Q: The target is a TlpA family protein disulfide reductase from Aquimarina: MRFVILFLLGNLIISCSPPPTEFNEASLQDIFVDLKGNEITFESVLKKHKGKVVFIDIWASWCKDCIVGMPKVNELQKTYPSVQFVFLTVDHEQTKWRKGIEKFQIGYGDHYLIKKGWKKSPFCDFLDVGWIPRYIIINPSGKIDLFKATKATDKNIVKHLDILQ

The starting design is a 63-residue minibinder: QESPEEIFERVAEEIREHPDRPSELYQAIDDAEDAGLSAEDVSALFTLLEDLIEAYNEEQEEQ

Predicted starting complex, target first:
């Protein structure tokens, strides 16, 4: 009787939901700043790239792990030339962001700064960005295909990109 | 109860003590802004944070 009670409690402890496949309204309305200083919504970025697989890299110029991972991200760009890469910085200062792109040879594609910053961004909040670097893959219809990877060498990145090709 | 100068110095000291905790430091600066710290002082704290994280990372590489 006592062992049955422990067994039942053990089976009820863990219940995992699948990760979301659609961005919420708050994240879609989040404001990004492009290299010209123009403001654009995340929703507009998705609309611009509809029909393409989108790879998102969330980084900062002070983030050692982000910079160390960049050679692997550049390899992914060469391996998957039809994939659209979008680099989103959580840097507070636009000057450090722009200098960081050049200094660390951040890859080609779209570059934005998240205007509200890491902790106040509805985009970062929806994705539960507790660590950078953060990688996300979005399918050609604009739905989330890979919700979370934290290393550029994560085998799930290549697995998901291969399937979507 | 804390003056803006006291908030600034407390958060600046937290940045100096824990440059290995960037996520928590970003939160601390945003909390200071919510507590009434000026935009100029918030920007100064982010500059300090980014400079000290870079210095901390360079020291770890030299080992």
């Amino acid at each position: 009787m006592r062992f049955v009670i422990l067994f039942l409690l053990g089976n009820l402890i863990i219940s995992c939901s699948p990760p979301p496949t659609e961005f919420n309204e708050a994240s879609l309305q989040d404001i990004f700043v492009d290299l010209k200083g123009n403001e654009i919504t995340f929703e507009s970025v998705l609309k611009k790239h509809k029909g393409k697989v989108v790879f998102i890299d969330i980084w900062a110029s002070w983030c050692k792990d982000c910079i160390v991972g960049m050679p692997k991200v550049n390899e992914l760009q060469k391996t998957y030339p039809s994939v659209q890469f979008v680099f989103l910085t959580v840097d507070h200062e636009q000057t450090k962001w722009r200098k960081g792109i050049e200094k660390f040879q951040i890859g080609y594609g779209d570059h934005y700064l998240i205007k509200k910053g890491w902790k106040k961004s509805p985009f970062c909040d929806f994705l539960d960005v507790g660590w950078i670097p953060r990688y996300i893959i979005i399918n050609p219809s604009g739905k989330i295909d890979l919700f979370k990877a934290t290393k550029a060498t994560d085998k799930n990145i290549v697995k998901h990109l291969d399937i979507l090709q | 109860q804390e003056s803006p100068e006291e908030i600034f110095e407390r958060v600046a000291e937290e940045i100096r003590e824990h440059p290995d905790r960037p996520s928590e430091l970003y939160q601390a600066i945003d909390d200071a802004e919510d507590a009434g710290l000026s935009a100029e002082d918030v920007s100064a704290l982010f500059t300090l944070l980014e400079d000290l994280i870079e210095a901390y990372n360079e020291e770890q590489e030299e080992q």

Where do they meet?

A: Every structure and binding effect here is predicted by computation, not measured. The site is mostly target loops, including W62, V90 to E93 and W118 to K120, plus helical K64 and K96. From the binder's second helix, Y26 lies against target W62, W118 and K119, while E33 and D34 pair with target K120. From its third, F46 meets target H92, I53 and N57 meet W62, D51 pairs with K96, and E61 with K64.

Q: The first round swaps F to Y at position 46 and N to R at position 57. Is binding increased, decreased or unchanged?

A: Greatly decreased, by prediction. Y46 still meets target H92. R57 reaches target K64, I67 and F104, but gives up asparagine's hydrogen bond to the W62 backbone and brings positive charge near K103. Binder Y26 also loses its bond to the target V90 backbone. The starting design remains the working design.

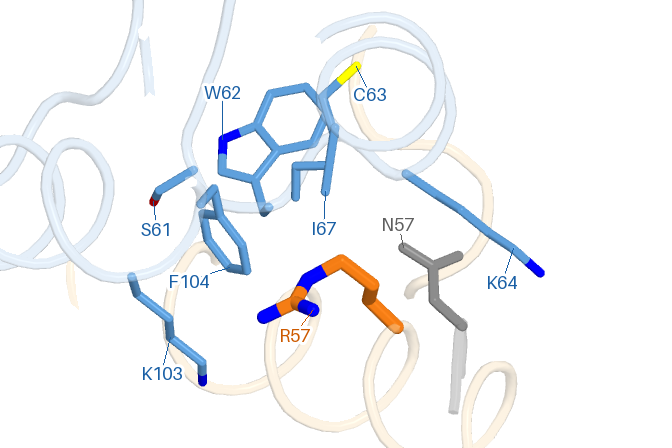
N to R at position 57 near target W62, K64 and K103, with the old side chain gray, the new orange and target residues blue. Here and below, any dashes link polar atoms that lie close in one sampled model; a bond that most other predictions lack is treated as absent in the text.

Q: Does E to Y at position 50, with N to Q at position 57, improve affinity?

A: No, predicted affinity drops sharply, and no reliable binding geometry emerges. E50 sits against target W62 and K96, where a tyrosine ring may not fit, and the longer glutamine may misplace the amide that bonds to the W62 backbone.

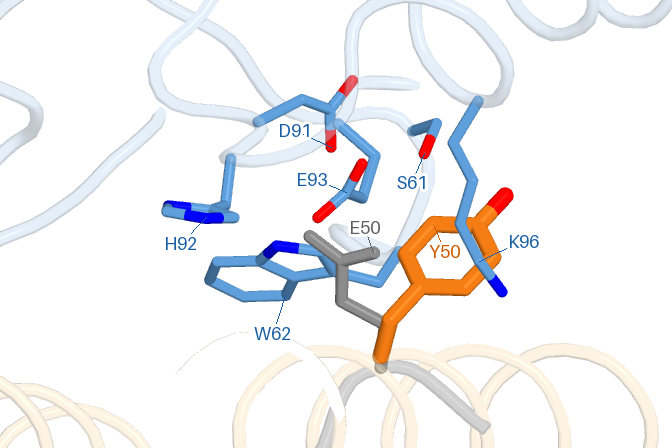
E to Y at position 50, overlaid on the earlier pose near target W62, H92 and K96.

Q: Should S to G at position 23 and D to L at position 30 go forward?

A: No; they seem to undermine modelled binding badly, leaving the placement uncertain. S23 touches target W118 and hydrogen-bonds to K119. Glycine has no hydroxyl and tends to destabilize helices, while leucine removes a negative charge beside target K120.

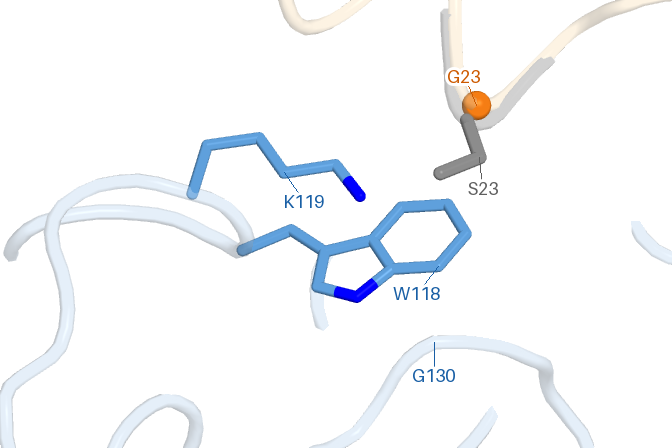
S to G at position 23, overlaid on the earlier pose near target W118 and K119.

Q: Tell me whether E to Q at position 54, with E to K at position 61, affects binding.

A: It doesn't appear to in the prediction, and the working design stays. Position 54 only grazes the target either way. K61 loses the salt bridge to target K64, which suggests that this pairing is dispensable here.

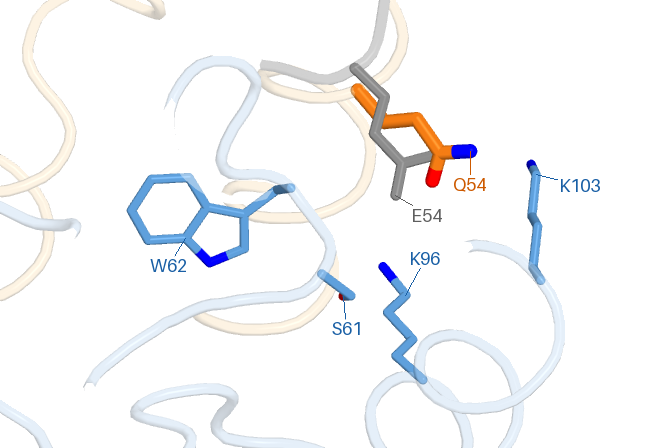
E to Q at position 54, near target W62, K96 and K103.

Q: Would you expect E to D at both positions 50 and 61 to loosen the hold?

A: No, the predicted hold tightens, and this becomes the working design. D50 keeps touching target K96 and stays near negative D91, but leaves W62 and the H92 backbone. D61 retains the K64 salt bridge, and binder N57 now touches K64 too. Shorter acids may fit more easily, though neither swap can be credited alone.

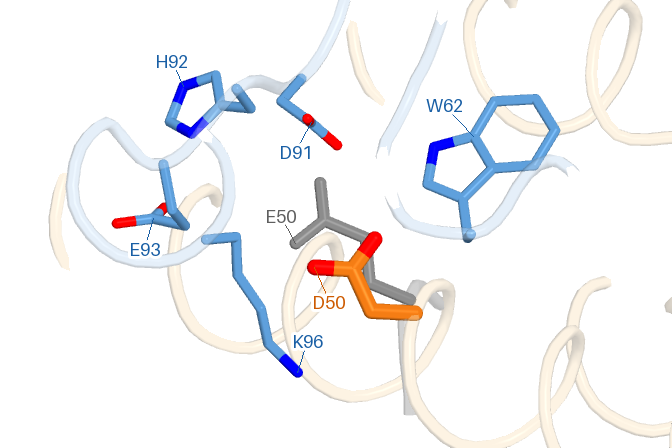
E to D at position 50, near target D91, H92 and K96.

Q: How would binding shift with Y to R at position 26 and F to M at position 46?

A: It would likely weaken greatly, with no dependable complex predicted. Y26 combines ring packing with hydrogen bonds to target W62 and the V90 backbone. Arginine would put positive charge beside K119, and methionine removes the ring facing H92.

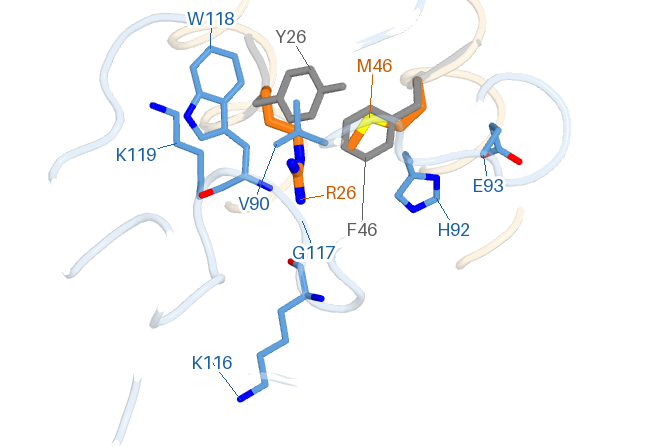
Y to R at position 26 and F to M at position 46, overlaid on the earlier pose near target H92, W118 and K119.

Q: Classify the effect of E to L at position 33 with L to M at position 49.

A: Predicted binding is much decreased, and the docking is uncertain. Leucine cannot make E33's salt bridge to target K120. L49 only brushes target W62, so its contacts say little about what methionine does.

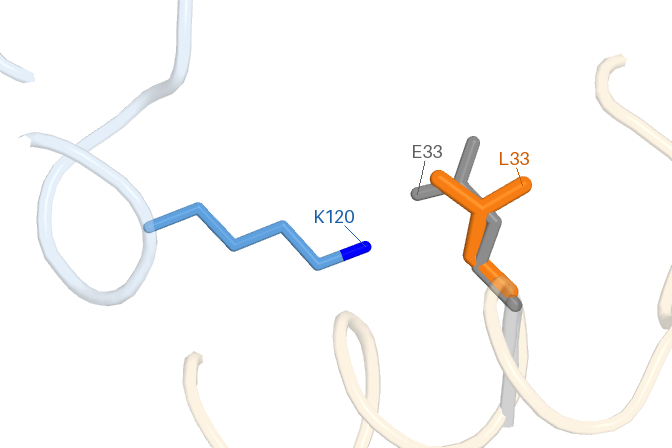
E to L at position 33, overlaid on the earlier pose near target K120.

Q: Is affinity improved by F to P at position 46 and N to H at position 57?

A: No, computed affinity falls steeply, without a trustworthy arrangement. Proline removes the ring against target H92 and probably disrupts the third helix. Histidine may not reproduce N57's fit against K64 and the W62 backbone.

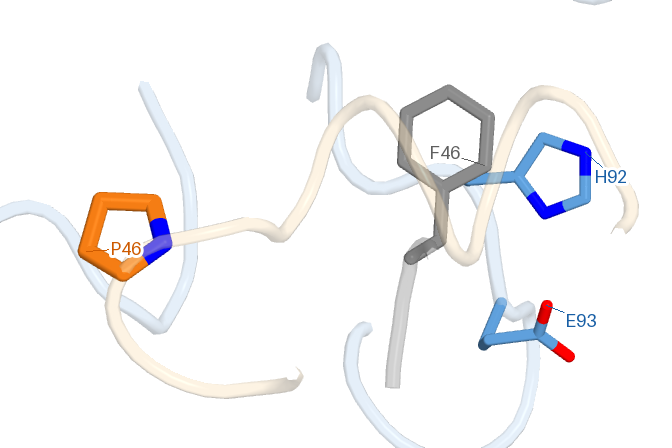
F to P at position 46, overlaid on the earlier pose near target H92 and E93.

Q: Should the next round adopt Y to W at position 26 and F to N at position 46?

A: No; predicted binding suffers heavily, and the binder finds no clear seat. Tryptophan is bulkier and lacks the hydroxyl of Y26, which bonds to target W62 and V90. Asparagine offers H92 much less surface than phenylalanine.

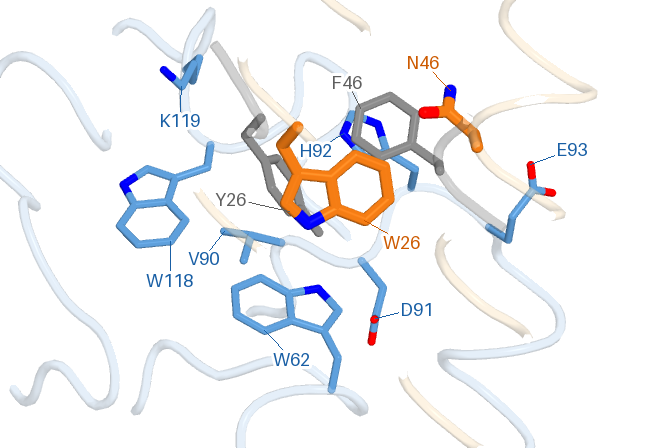
Y to W at position 26 and F to N at position 46, near target W62, H92 and W118.

Q: Do D to L at position 50 and D to M at position 51 affect binding?

A: They seem to: modelled binding weakens severely, and the new contacts cannot be trusted. Both aspartates lie near target K96, though D51 now hardly reaches it. Two larger, greasy side chains probably suit this charged patch poorly.

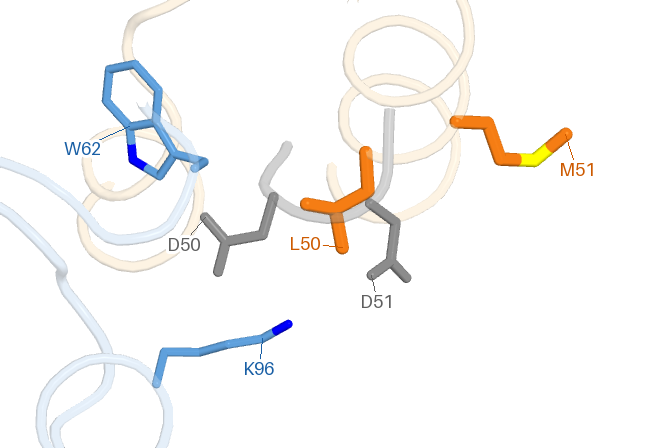
D to L at position 50 and D to M at position 51, overlaid on the earlier pose near target W62 and K96.

Q: Would S to D at position 43, with F to Y at position 46, loosen the hold?

A: Yes, the predicted hold loosens greatly, so the working design stays. Position 43 trades a hydrogen bond to target E93 for one to H92, Y46 keeps its H92 contact, and binder D30 gains a salt bridge to K120. These contacts don't explain the drop.

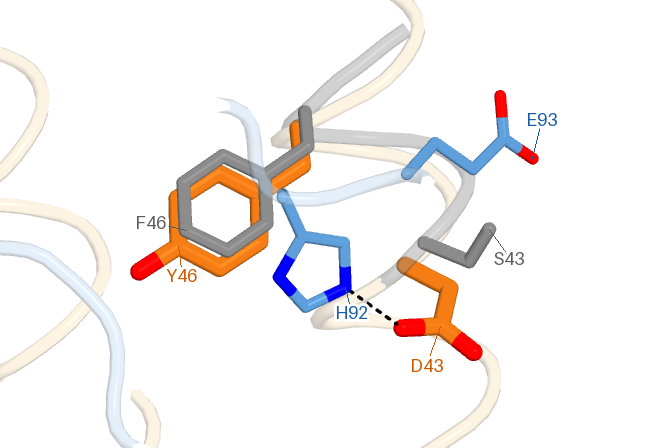
S to D at position 43 and F to Y at position 46, near target H92 and E93.

Q: How would binding respond to L to E at position 49 and I to V at position 53?

A: It would likely be far weaker, with no settled position predicted. I53 rests against target W62, and L49 skims it. Shrinking one and charging the other probably strips hydrophobic cover from that ring.

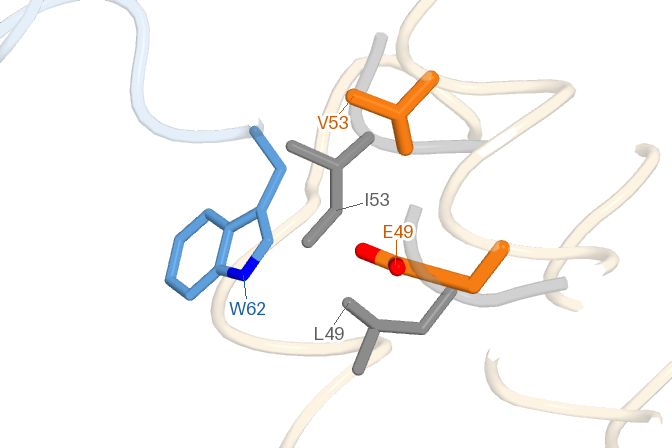
L to E at position 49 and I to V at position 53, near target W62.

Q: Classify Y to W at position 26 with D to Q at position 30.

A: Strongly decreased in the prediction, with the binding mode unresolved. Glutamine removes the charge beside target K120. Tryptophan at 26 has now fared badly with different partners, which casts suspicion on it without isolating it.

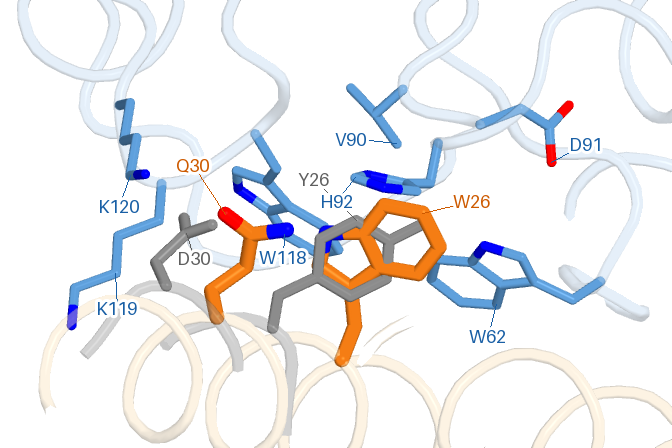
Y to W at position 26 and D to Q at position 30, near target W62, W118 and K120.

Q: Does affinity improve with D to E at position 20 and D to S at position 50?

A: Yes, predicted affinity improves, making this the working design. Position 20 is in a loop, with no lasting target contact before or after. S50 still touches target K96 but removes the like charge near D91, and binder E54 now lies against W62. Relieved repulsion is a plausible reason, though the swaps come together.

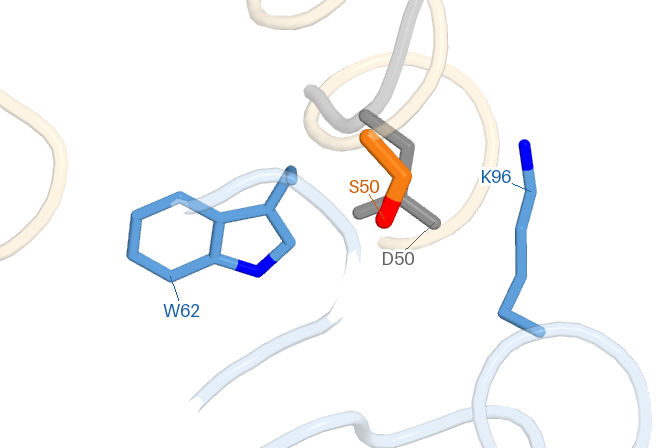
D to S at position 50, near target W62 and K96.

Q: Should S to D at position 43 and F to Y at position 46 go into this working design?

A: Yes; this time they seem to boost predicted binding, and both are carried forward. Again D43 hydrogen-bonds to target H92 and Y46 rests against it, but now binder T47 takes up a bond to E93, the partner S43 had. The background differs only at positions 20 and 50. Perhaps the acidic stretch around target D91 and E93 accepts D43 once the charge at 50 is gone.

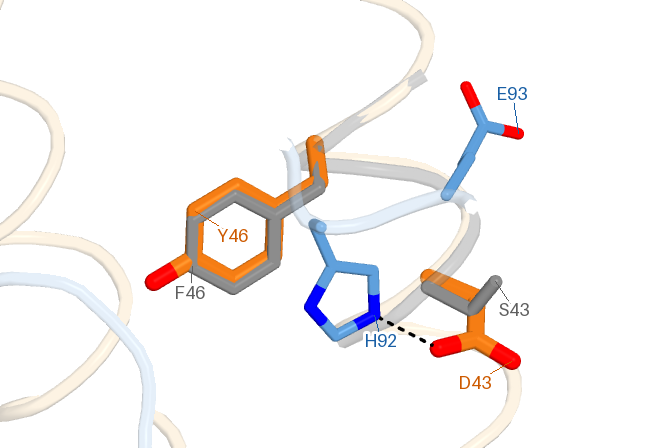
S to D at position 43 and F to Y at position 46, beside target H92 and E93.

Q: Tell me whether D to E at position 30, with L to F at position 49, changes binding.

A: It seems to: computed binding weakens greatly. Position 30 shifts from target K120 to K119, and F49 keeps the W62 contact that L49 now makes. Despite new bonds elsewhere, binder S23 loses its hydrogen bond to K119, Y26 its bond to W62, and E54 its W62 contact. The larger side chains may nudge the interface out of register.

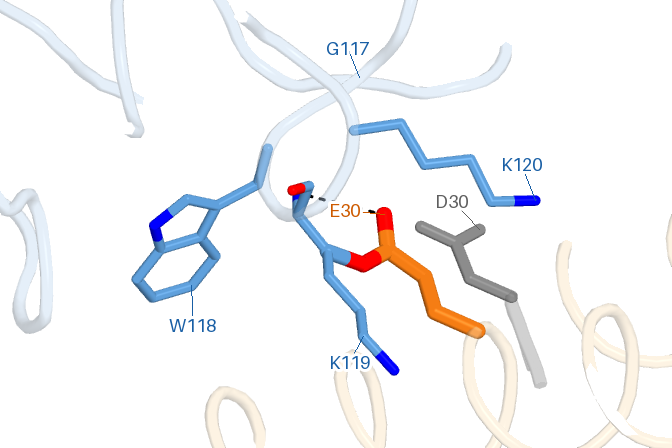
D to E at position 30, near target K119 and K120.

Q: Would you expect Y to W at position 26 and L to I at position 49 to loosen the hold?

A: Yes, it loosens drastically in the model, and no convincing fit appears. Y26's hydroxyl is lost again, and isoleucine, branched near the backbone, may meet target W62 less well than leucine.

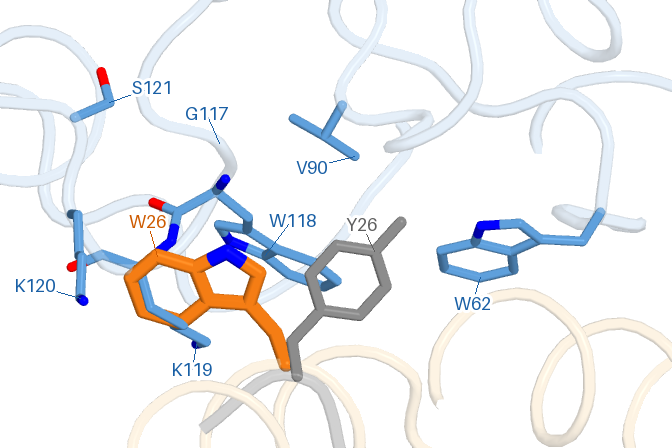
Y to W at position 26, overlaid on the earlier pose near target W62, V90 and W118.

Q: How would binding shift with S to R at position 23 and D to Y at position 43?

A: It would likely weaken a great deal, with the predicted orientation in doubt. Arginine puts bulk and positive charge where S23 bonds to target K119, and tyrosine replaces the acid that bonds to H92.

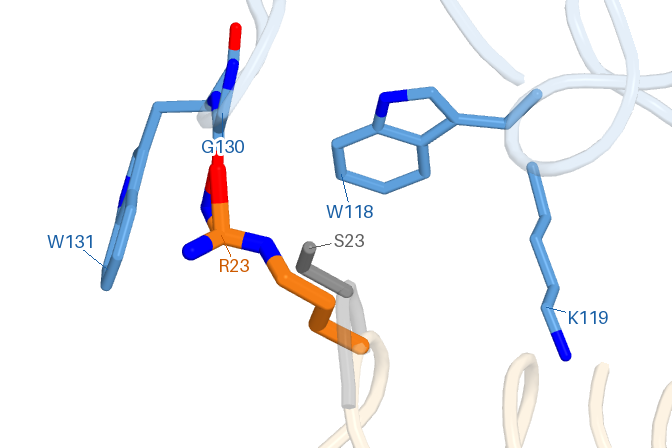
S to R at position 23, near target W118 and K119.

Q: Classify E to S at position 54 with D to E at position 61.

A: Sharply decreased, as predicted, with no credible complex. E54 now touches target W62 and forms a salt bridge with K96, a span serine is unlikely to cover. Glutamate at 61 paired with K64 in earlier designs, so position 54 is the likelier cause, though unproven.

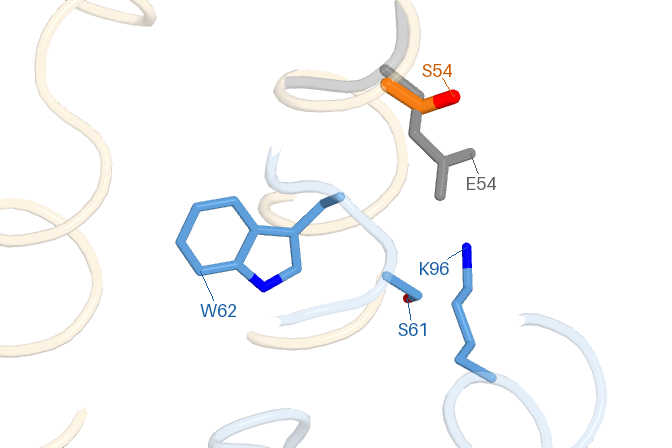
E to S at position 54, overlaid on the earlier pose near target W62 and K96.

Q: Which design comes out best overall?

A: The one with E20, D43, Y46, S50 and D61. It is predicted to bind far better than the start, with a confidently modelled interface: QESPEEIFERVAEEIREHPERPSELYQAIDDAEDAGLSAEDVDALYTLLSDLIEAYNEEQDEQ

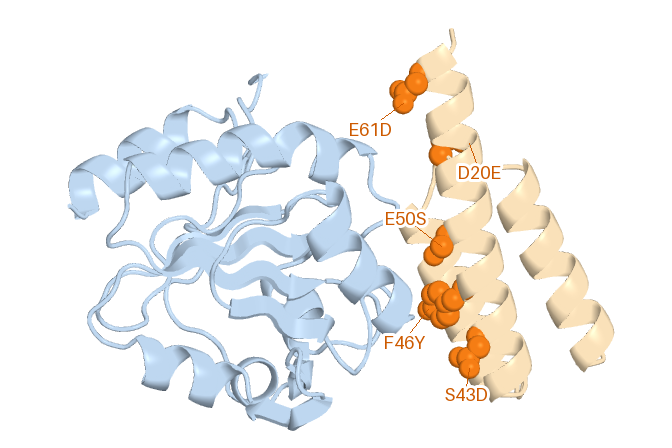
The final complex, with the target pale blue, the binder pale orange and side chains that differ from the start as orange spheres.

Q: What does this target want from a binder?

A: The predictions favor enclosing target W62 with binder P22, Y26, L49 and I53, with N57 bonding to its backbone. Tyrosine at 26 and a small hydroxyl at 23 suit the W118 and K119 loop. Acids at 30, 33 and 34 face K120, those at 51 and 54 pair with K96, and D61 pairs with K64, though that link looks less essential. Position 50 does best small, polar and uncharged, and in that setting D43 and an aromatic Y46 suit H92, with T47 bonding to E93.

The predictions disfavor replacing Y26 or N57, losing the ring at 46, putting bulk at 50, and placing arginine or greasy residues beside the target's lysines. Since the swaps come in pairs, these preferences are inferences, and the same pair can help or hurt depending on the rest of the binder.